Interviewer: The starting design is a 92-residue minibinder: MKAKRLTATLEAGGEEFEVEIILQDNSDVPPENGVPPRVLIVEATAIESDDLAIIEFDLDTGEVDSLSYNFDDPDLKAEIAEKAKAALEAAA

Its target is the acyl-coenzyme A thioesterase THEM4: MAVDDRRVDIPGLEGHHCFACGTANPIGLKLKFYHMNDSVCADITLGKNHEGWQNMAHGGIISTLLDEVMAWTIMYFKRIFFVTRKMEIKYVRPVLIGVPLTVRGRMTKERKPPYIGAVADLLDNENHILARATGEFVEISKDKLDLVPDGLKQDMIDLYNKF

Structure prediction before any mutation:
Amino acid sequence: MAVDDRRVDIPGLEGHHCFACGTANPIGLKLKFYHMNDSVCADITLGKNHEGWQNMAHGGIISTLLDEVMAWTIMYFKRIFFVTRKMEIKYVRPVLIGVPLTVRGRMTKERKPPYIGAVADLLDNENHILARATGEFVEISKDKLDLVPDGLKQDMIDLYNKF
Amino acid sequence: MKAKRLTATLEAGGEEFEVEIILQDNSDVPPENGVPPRVLIVEATAIESDDLAIIEFDLDTGEVDSLSYNFDDPDLKAEIAEKAKAALEAAA
Repeated sequence: MAVDDRRVDIPGLEGHHCFACGTANPIGLKLKFYHMNDSVCADITLGKNHEGWQNMAHGGIISTLLDEVMAWTIMYFKRIFFVTRKMEIKYVRPVLIGVPLTVRGRMTKERKPPYIGAVADLLDNENHILARATGEFVEISKDKLDLVPDGLKQDMIDLYNKF
Repeated sequence: MKAKRLTATLEAGGEEFEVEIILQDNSDVPPENGVPPRVLIVEATAIESDDLAIIEFDLDTGEVDSLSYNFDDPDLKAEIAEKAKAALEAAA
């Protein structure tokens, strides 16, 4: 019996200012993530403030969705500190304002440390693929964690303990 | 939703690939947007190396466009795209 279709909400980071997921950013997207099967997902309907061409989402907004979902996928499954090294995006068809969207991320198979791979896609409410991305990420080694602000480190440790 | 999806194993360039194949109909997009009306979207992972490519194959023109992770061989990607098309047609 498949039980993989059940969605499980992923706890967020309260009070952060991230444009994509921060609850304290008044112009932010405020993405909320859930786990389902081998994926981390978020649902969003974009508004006029996210326009590029009339009635279409700006390509930069689309890239933010793809980057953020891959980041939360890595956080959920690996529970590490990391940076984005490279993201490559293919825009497959226009992303319309006002259409319910799902962005989803998935880990690729394990790469040689410190490299981590992820992929993402953006879907409309008819499951058309609107955009796809690949990402290469690099784990931050323990001897370089001193460069991460202490408050952020603690918030991330607390978050990971709730997964 | 009319999109067709197939998972398969394909041989190309002497290697075996696990592929996810999606046929997507974009014909509802106005033609001035320049979006291919029918595309095959293929995620191909080499079984031995785990190298990944995401391939977009325009079913009308035969053009191949791709995102690659660790392999950048356009002839191999084109072979994967053609074999993915054949696999989808055989399953229809």

How do they sit together?

Designer: The binder lays its strands across a target surface rich in lysine and arginine. Binder I22, Q24 and I41 gather around target I129, while I54, L67 and Y69 lie along the target strand running from R132 to E136. A binder loop meets target R93 and P94, and acidic side chains form salt bridges across the interface. All structures and binding effects here are predicted by computation, not measured in a laboratory.

Interviewer: What does Q24Y do, on the binder's second strand?

Designer: Q24 rests against target H128 and I129 and hydrogen-bonds to the I129 backbone. The variant underperforms badly in silico. The model cannot place it with confidence, perhaps because the bulky ring cannot reproduce glutamine's backbone bond.

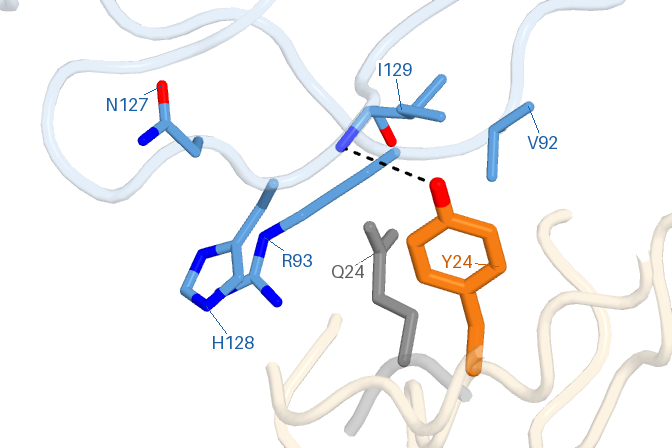
Binder replacement Q24Y, with the old side chain gray, the new one orange, and target V92, R93 and N127 to I129 blue. In every panel, a dashed line is a polar contact in that particular model; the description keeps to bonds found in a majority of the models.

Interviewer: And D28S, in the binder's loop?

Designer: D28 forms a salt bridge with target R93. Serine is predicted to impair binding. It still hydrogen-bonds to R93, but a neutral hydroxyl probably holds arginine less well than a negative charge does.

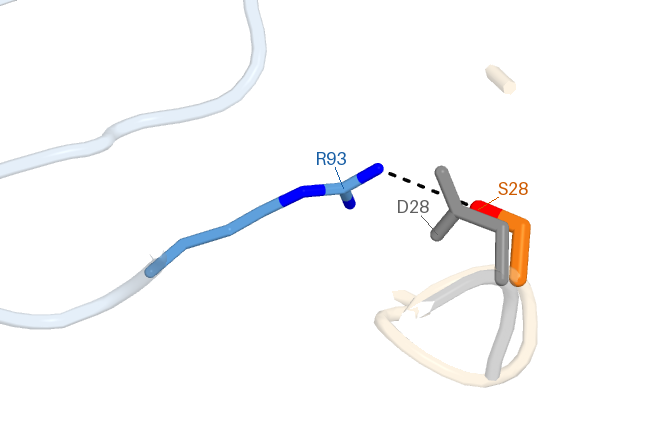
Binder replacement D28S beside target R93.

Interviewer: How does Q24I fare?

Designer: This removes the glutamine touching target H128 and I129, and the variant is far less likely to bind, by the model. No reliable pose emerges. Isoleucine suits strands, but its side chain cannot hydrogen-bond, which may be the trouble.

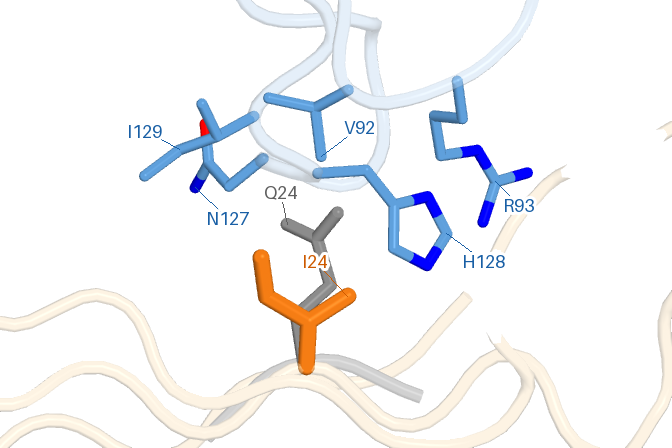
Q24I laid onto the earlier design's pose, near target H128 and I129.

Interviewer: What about Q24M?

Designer: The same packing and bond to target I129 are at stake. Methionine is predicted to be very harmful, leaving the binder's placement uncertain. Since it is flexible and close to glutamine in size, the missing amide looks more important than shape.

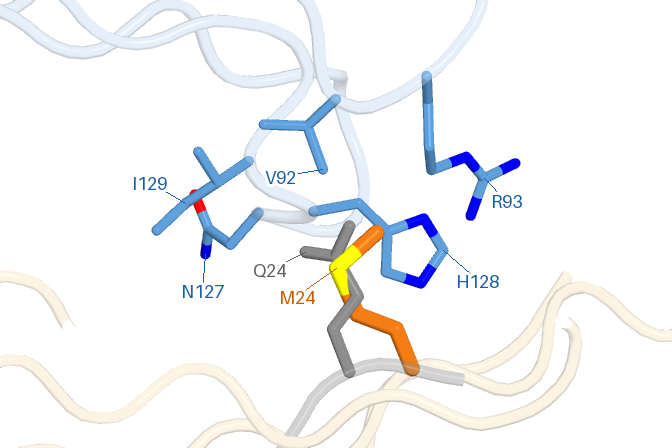
Q24M with target V92, R93 and N127 to I129.

Interviewer: On the fifth strand, what comes of D65F?

Designer: D65 lies against target K90 and pairs with its charge. The replacement is predicted to be harmless, without being helpful. Phenylalanine still touches K90, so packing may offset the lost salt bridge. The starting design remains the template, the best so far, on which each variant is built.

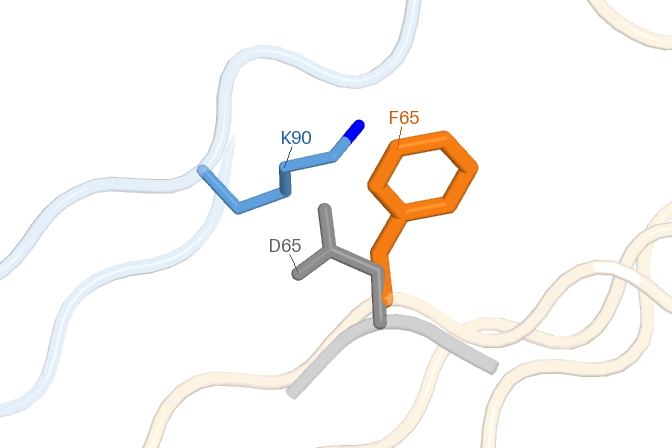
D65F next to target K90.

Interviewer: And Y69V, farther along that strand?

Designer: Y69 contacts target R111, G117, G135 and E136, hydrogen-bonding to R111 and the G117 backbone. The variant performs about the same in silico and is not kept. Valine touches target T134 instead, while binder I54 loses that contact. Tyrosine's hydrogen bonds apparently bring little net benefit.

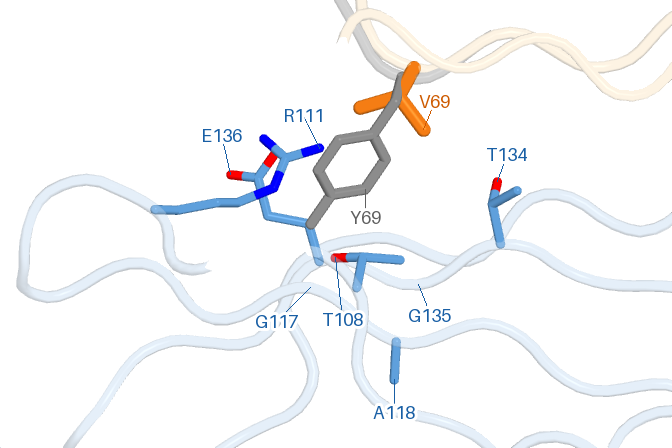
Y69V among target R111, G117 and T134 to E136.

Interviewer: What happens with Y69L?

Designer: It replaces that same tyrosine, with its bonds to target R111 and G117. This variant outperforms the template in silico and takes its place. Leucine settles against target T134. Elsewhere, the backbones of binder A46 and S49 bond to target K109, and binder D50 trades packing against K109 for a salt bridge with target R111. Leucine may fit better than valine or tyrosine, letting the neighbouring segment adjust.

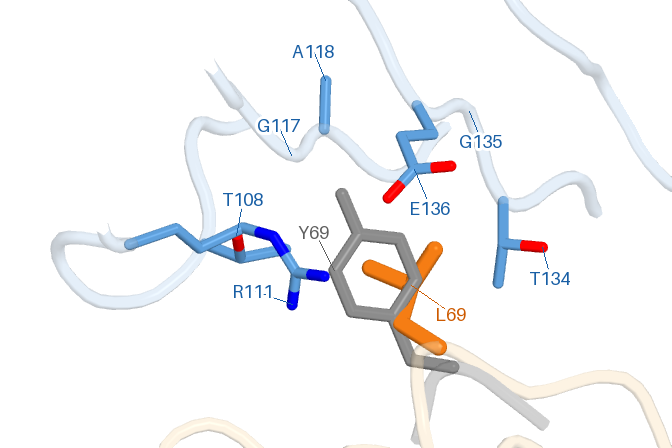
Y69L among target R111, G117 and T134 to E136.

Interviewer: What is the effect of I22E, on the second strand?

Designer: I22 leans on target I129. Glutamate is predicted to impair binding severely, and no dependable arrangement results. A likely reason is the cost of pressing a charge against a hydrophobic side chain.

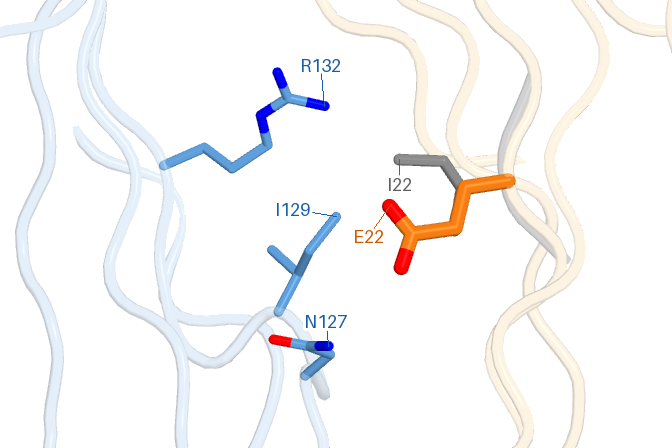
I22E laid onto the earlier design's pose, near target N127, I129 and R132.

Interviewer: How does Q24Y behave with L69 in place?

Designer: Q24 still touches target H128 and bonds to the I129 backbone. Once more the variant underperforms by a wide margin in silico, with no trustworthy pose. The preference for glutamine seems to hold in either background.

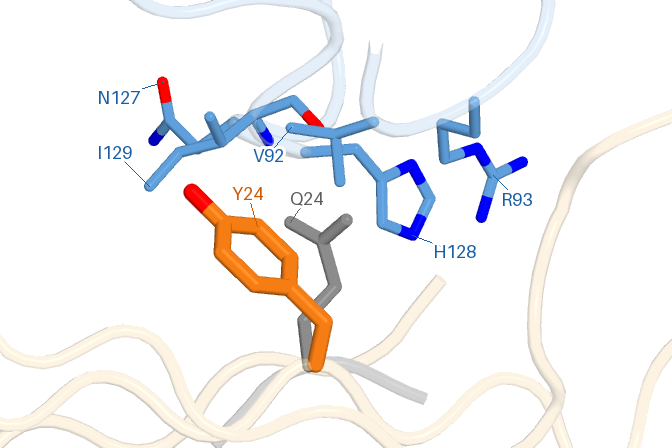
Q24Y laid onto the earlier design's pose, beside target H128 and I129.

Interviewer: And L67Q, on the fifth strand?

Designer: L67 spans neighbouring target strands, touching E88 to K90 and R132 to T134. The variant is less likely to bind, by the model. Glutamine gains a hydrogen bond to the E88 backbone but packs only against E88 and T134. That bond probably cannot repay the loss of broad nonpolar contact.

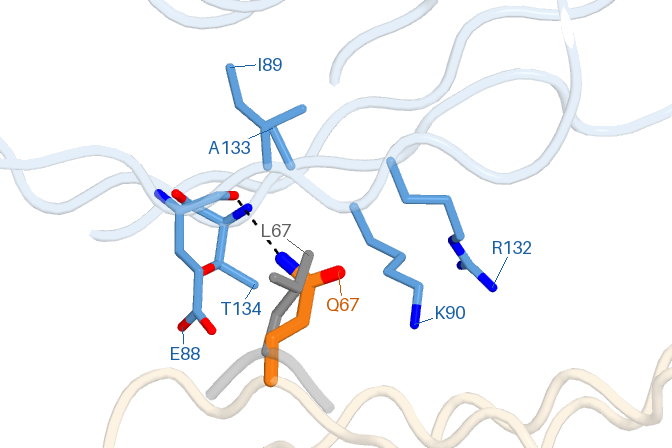
L67Q with target E88 to K90 and R132 to T134.

Interviewer: In the loop, what does N33F do?

Designer: N33 sits against target P94. Phenylalanine is predicted to improve binding, and it joins L69 in the template. The ring keeps the P94 contact and also reaches target M56. Proline and methionine both make good partners for an aromatic ring, which plausibly explains the gain.

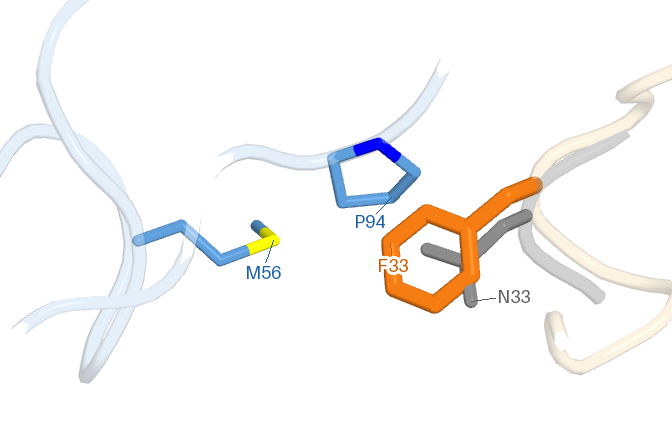
N33F beside target M56 and P94.

Interviewer: What about D50Q, on the fourth strand?

Designer: In this template, D50 engages target R111 through packing, a salt bridge and a backbone hydrogen bond. The replacement is predicted to be harmful. Glutamine rests on target K109 instead, and binder T45, A46 and I47 lose their contacts with that lysine. Removing the short acid may unsettle the whole segment.

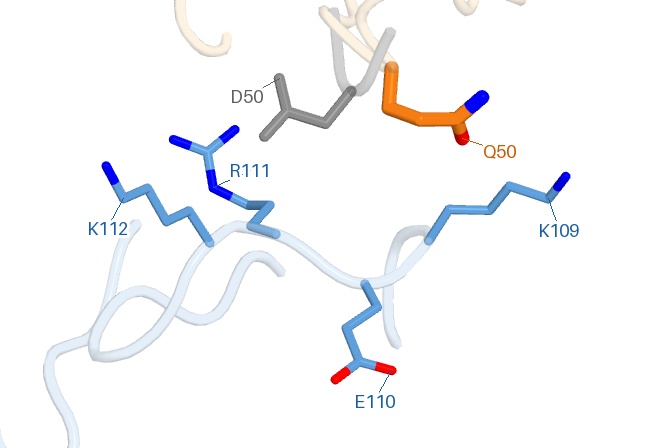
D50Q with target K109 to K112.

Interviewer: And L52E, on the same strand?

Designer: L52 nestles against target T108 and V119. By the model, this variant is much less likely to bind. Glutamate touches T108 and target K109, bonding to the latter's backbone, but leaves V119, and binder D50 loses some of its hold on target R111. Even among positive charges, this spot seems to need a hydrophobic side chain.

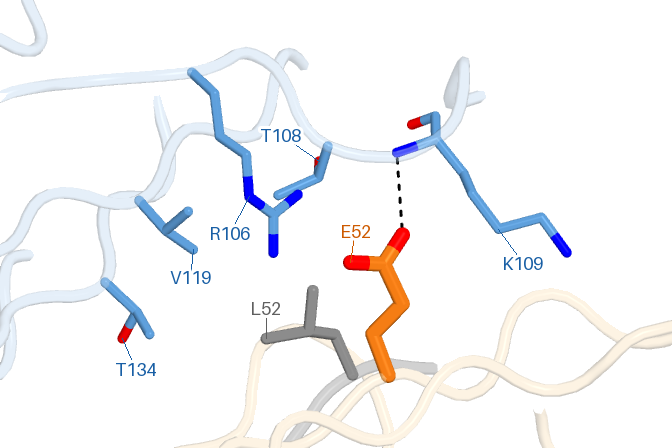
L52E near target T108, K109 and V119.

Interviewer: How does D50E compare with the template?

Designer: It lengthens the acid paired with target R111, and it underperforms in silico. Like glutamine, glutamate lies against target K109, whose hydrogen bonds to the backbones of binder A46, I47 and S49 disappear. With the charge unchanged, aspartate's shorter reach appears to matter.

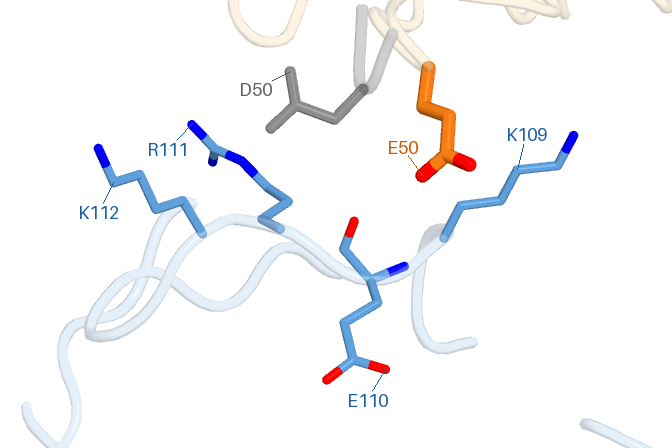
D50E with target K109 to K112.

Interviewer: What follows from N26M, in the loop?

Designer: N26 hydrogen-bonds to target R93. Methionine is predicted to impair binding greatly. It contacts target V92 and R93 without that bond, while binder V35 loses touch with R93 and binder D50 loses its bonds to target R111. The longer, nonpolar chain may disturb how the loop cradles R93.

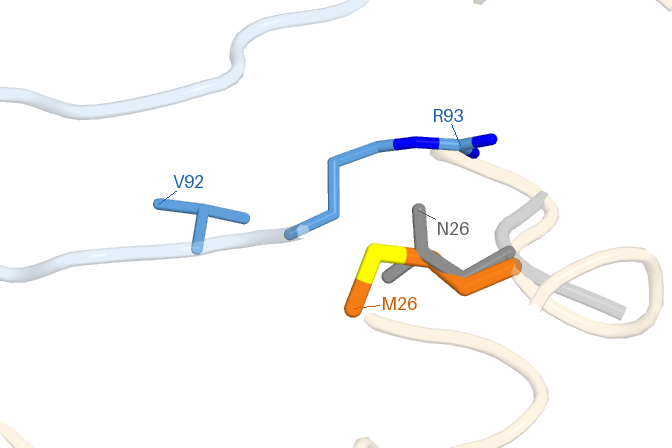
N26M beside target V92 and R93.

Interviewer: And E56F, on the fourth strand?

Designer: E56 lies along target K90 and forms a salt bridge with it. The replacement is predicted to be helpful and is kept. Phenylalanine covers target K90, V92 and R132, though binder I41 no longer touches R132. Packing against valine and the hydrocarbon stems of lysine and arginine probably outweighs the salt bridge. Binder R5 also no longer sits near the like-charged target R104, which may contribute.

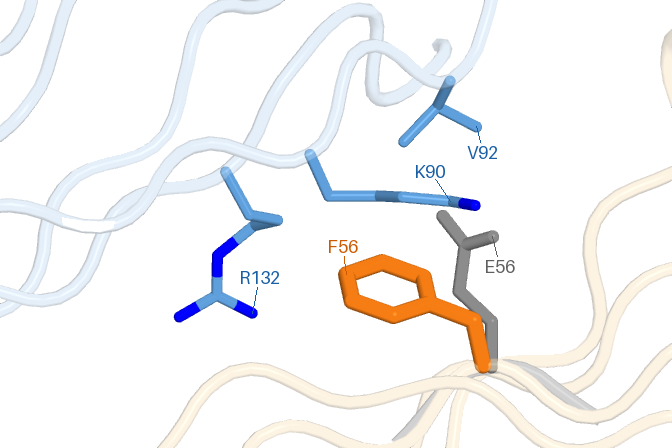
E56F among target K90, V92 and R132.

Interviewer: Which design comes out best overall?

Designer: The one carrying Y69L, N33F and E56F. It far outperforms the start in silico, and its interface is predicted with confidence.

Its sequence is: MKAKRLTATLEAGGEEFEVEIILQDNSDVPPEFGVPPRVLIVEATAIESDDLAIIFFDLDTGEVDSLSLNFDDPDLKAEIAEKAKAALEAAA

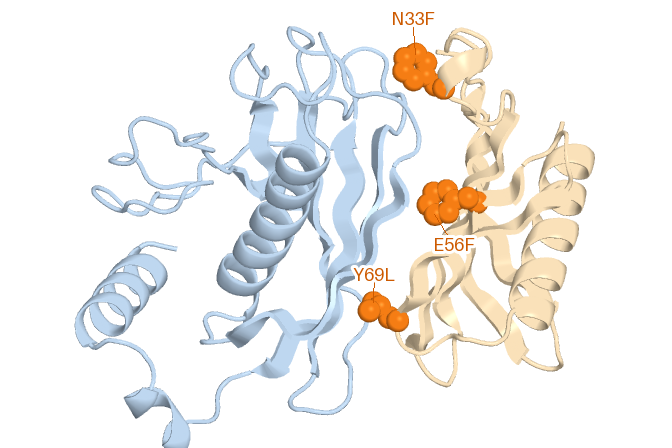
The whole final complex, with the target pale blue, the binder pale orange, and side chains that differ from the start as orange spheres.

Interviewer: What does this target want from a binder?

Designer: The predictions favor hydrophobic packing, despite the target's many positive charges. That means binder I22 against target I129, L52 against V119, L67 across the strands bearing I89 and A133, and L69 against T134. Aromatic rings suit binder position 33, facing target M56 and P94, and position 56, facing target K90, V92 and R132.

They also favor particular polar side chains: binder Q24 for the target's I129 backbone, N26 and D28 for target R93, and the short D50 near target K109 and R111, although its exact contacts vary between models. Binder position 65 accepts either aspartate or phenylalanine.

By these predictions, avoid putting charged or polar groups at binder positions 22, 52 and 67, trading the amides at 24 and 26 for hydrophobic bulk, removing the charge at 28, or lengthening the side chain at 50.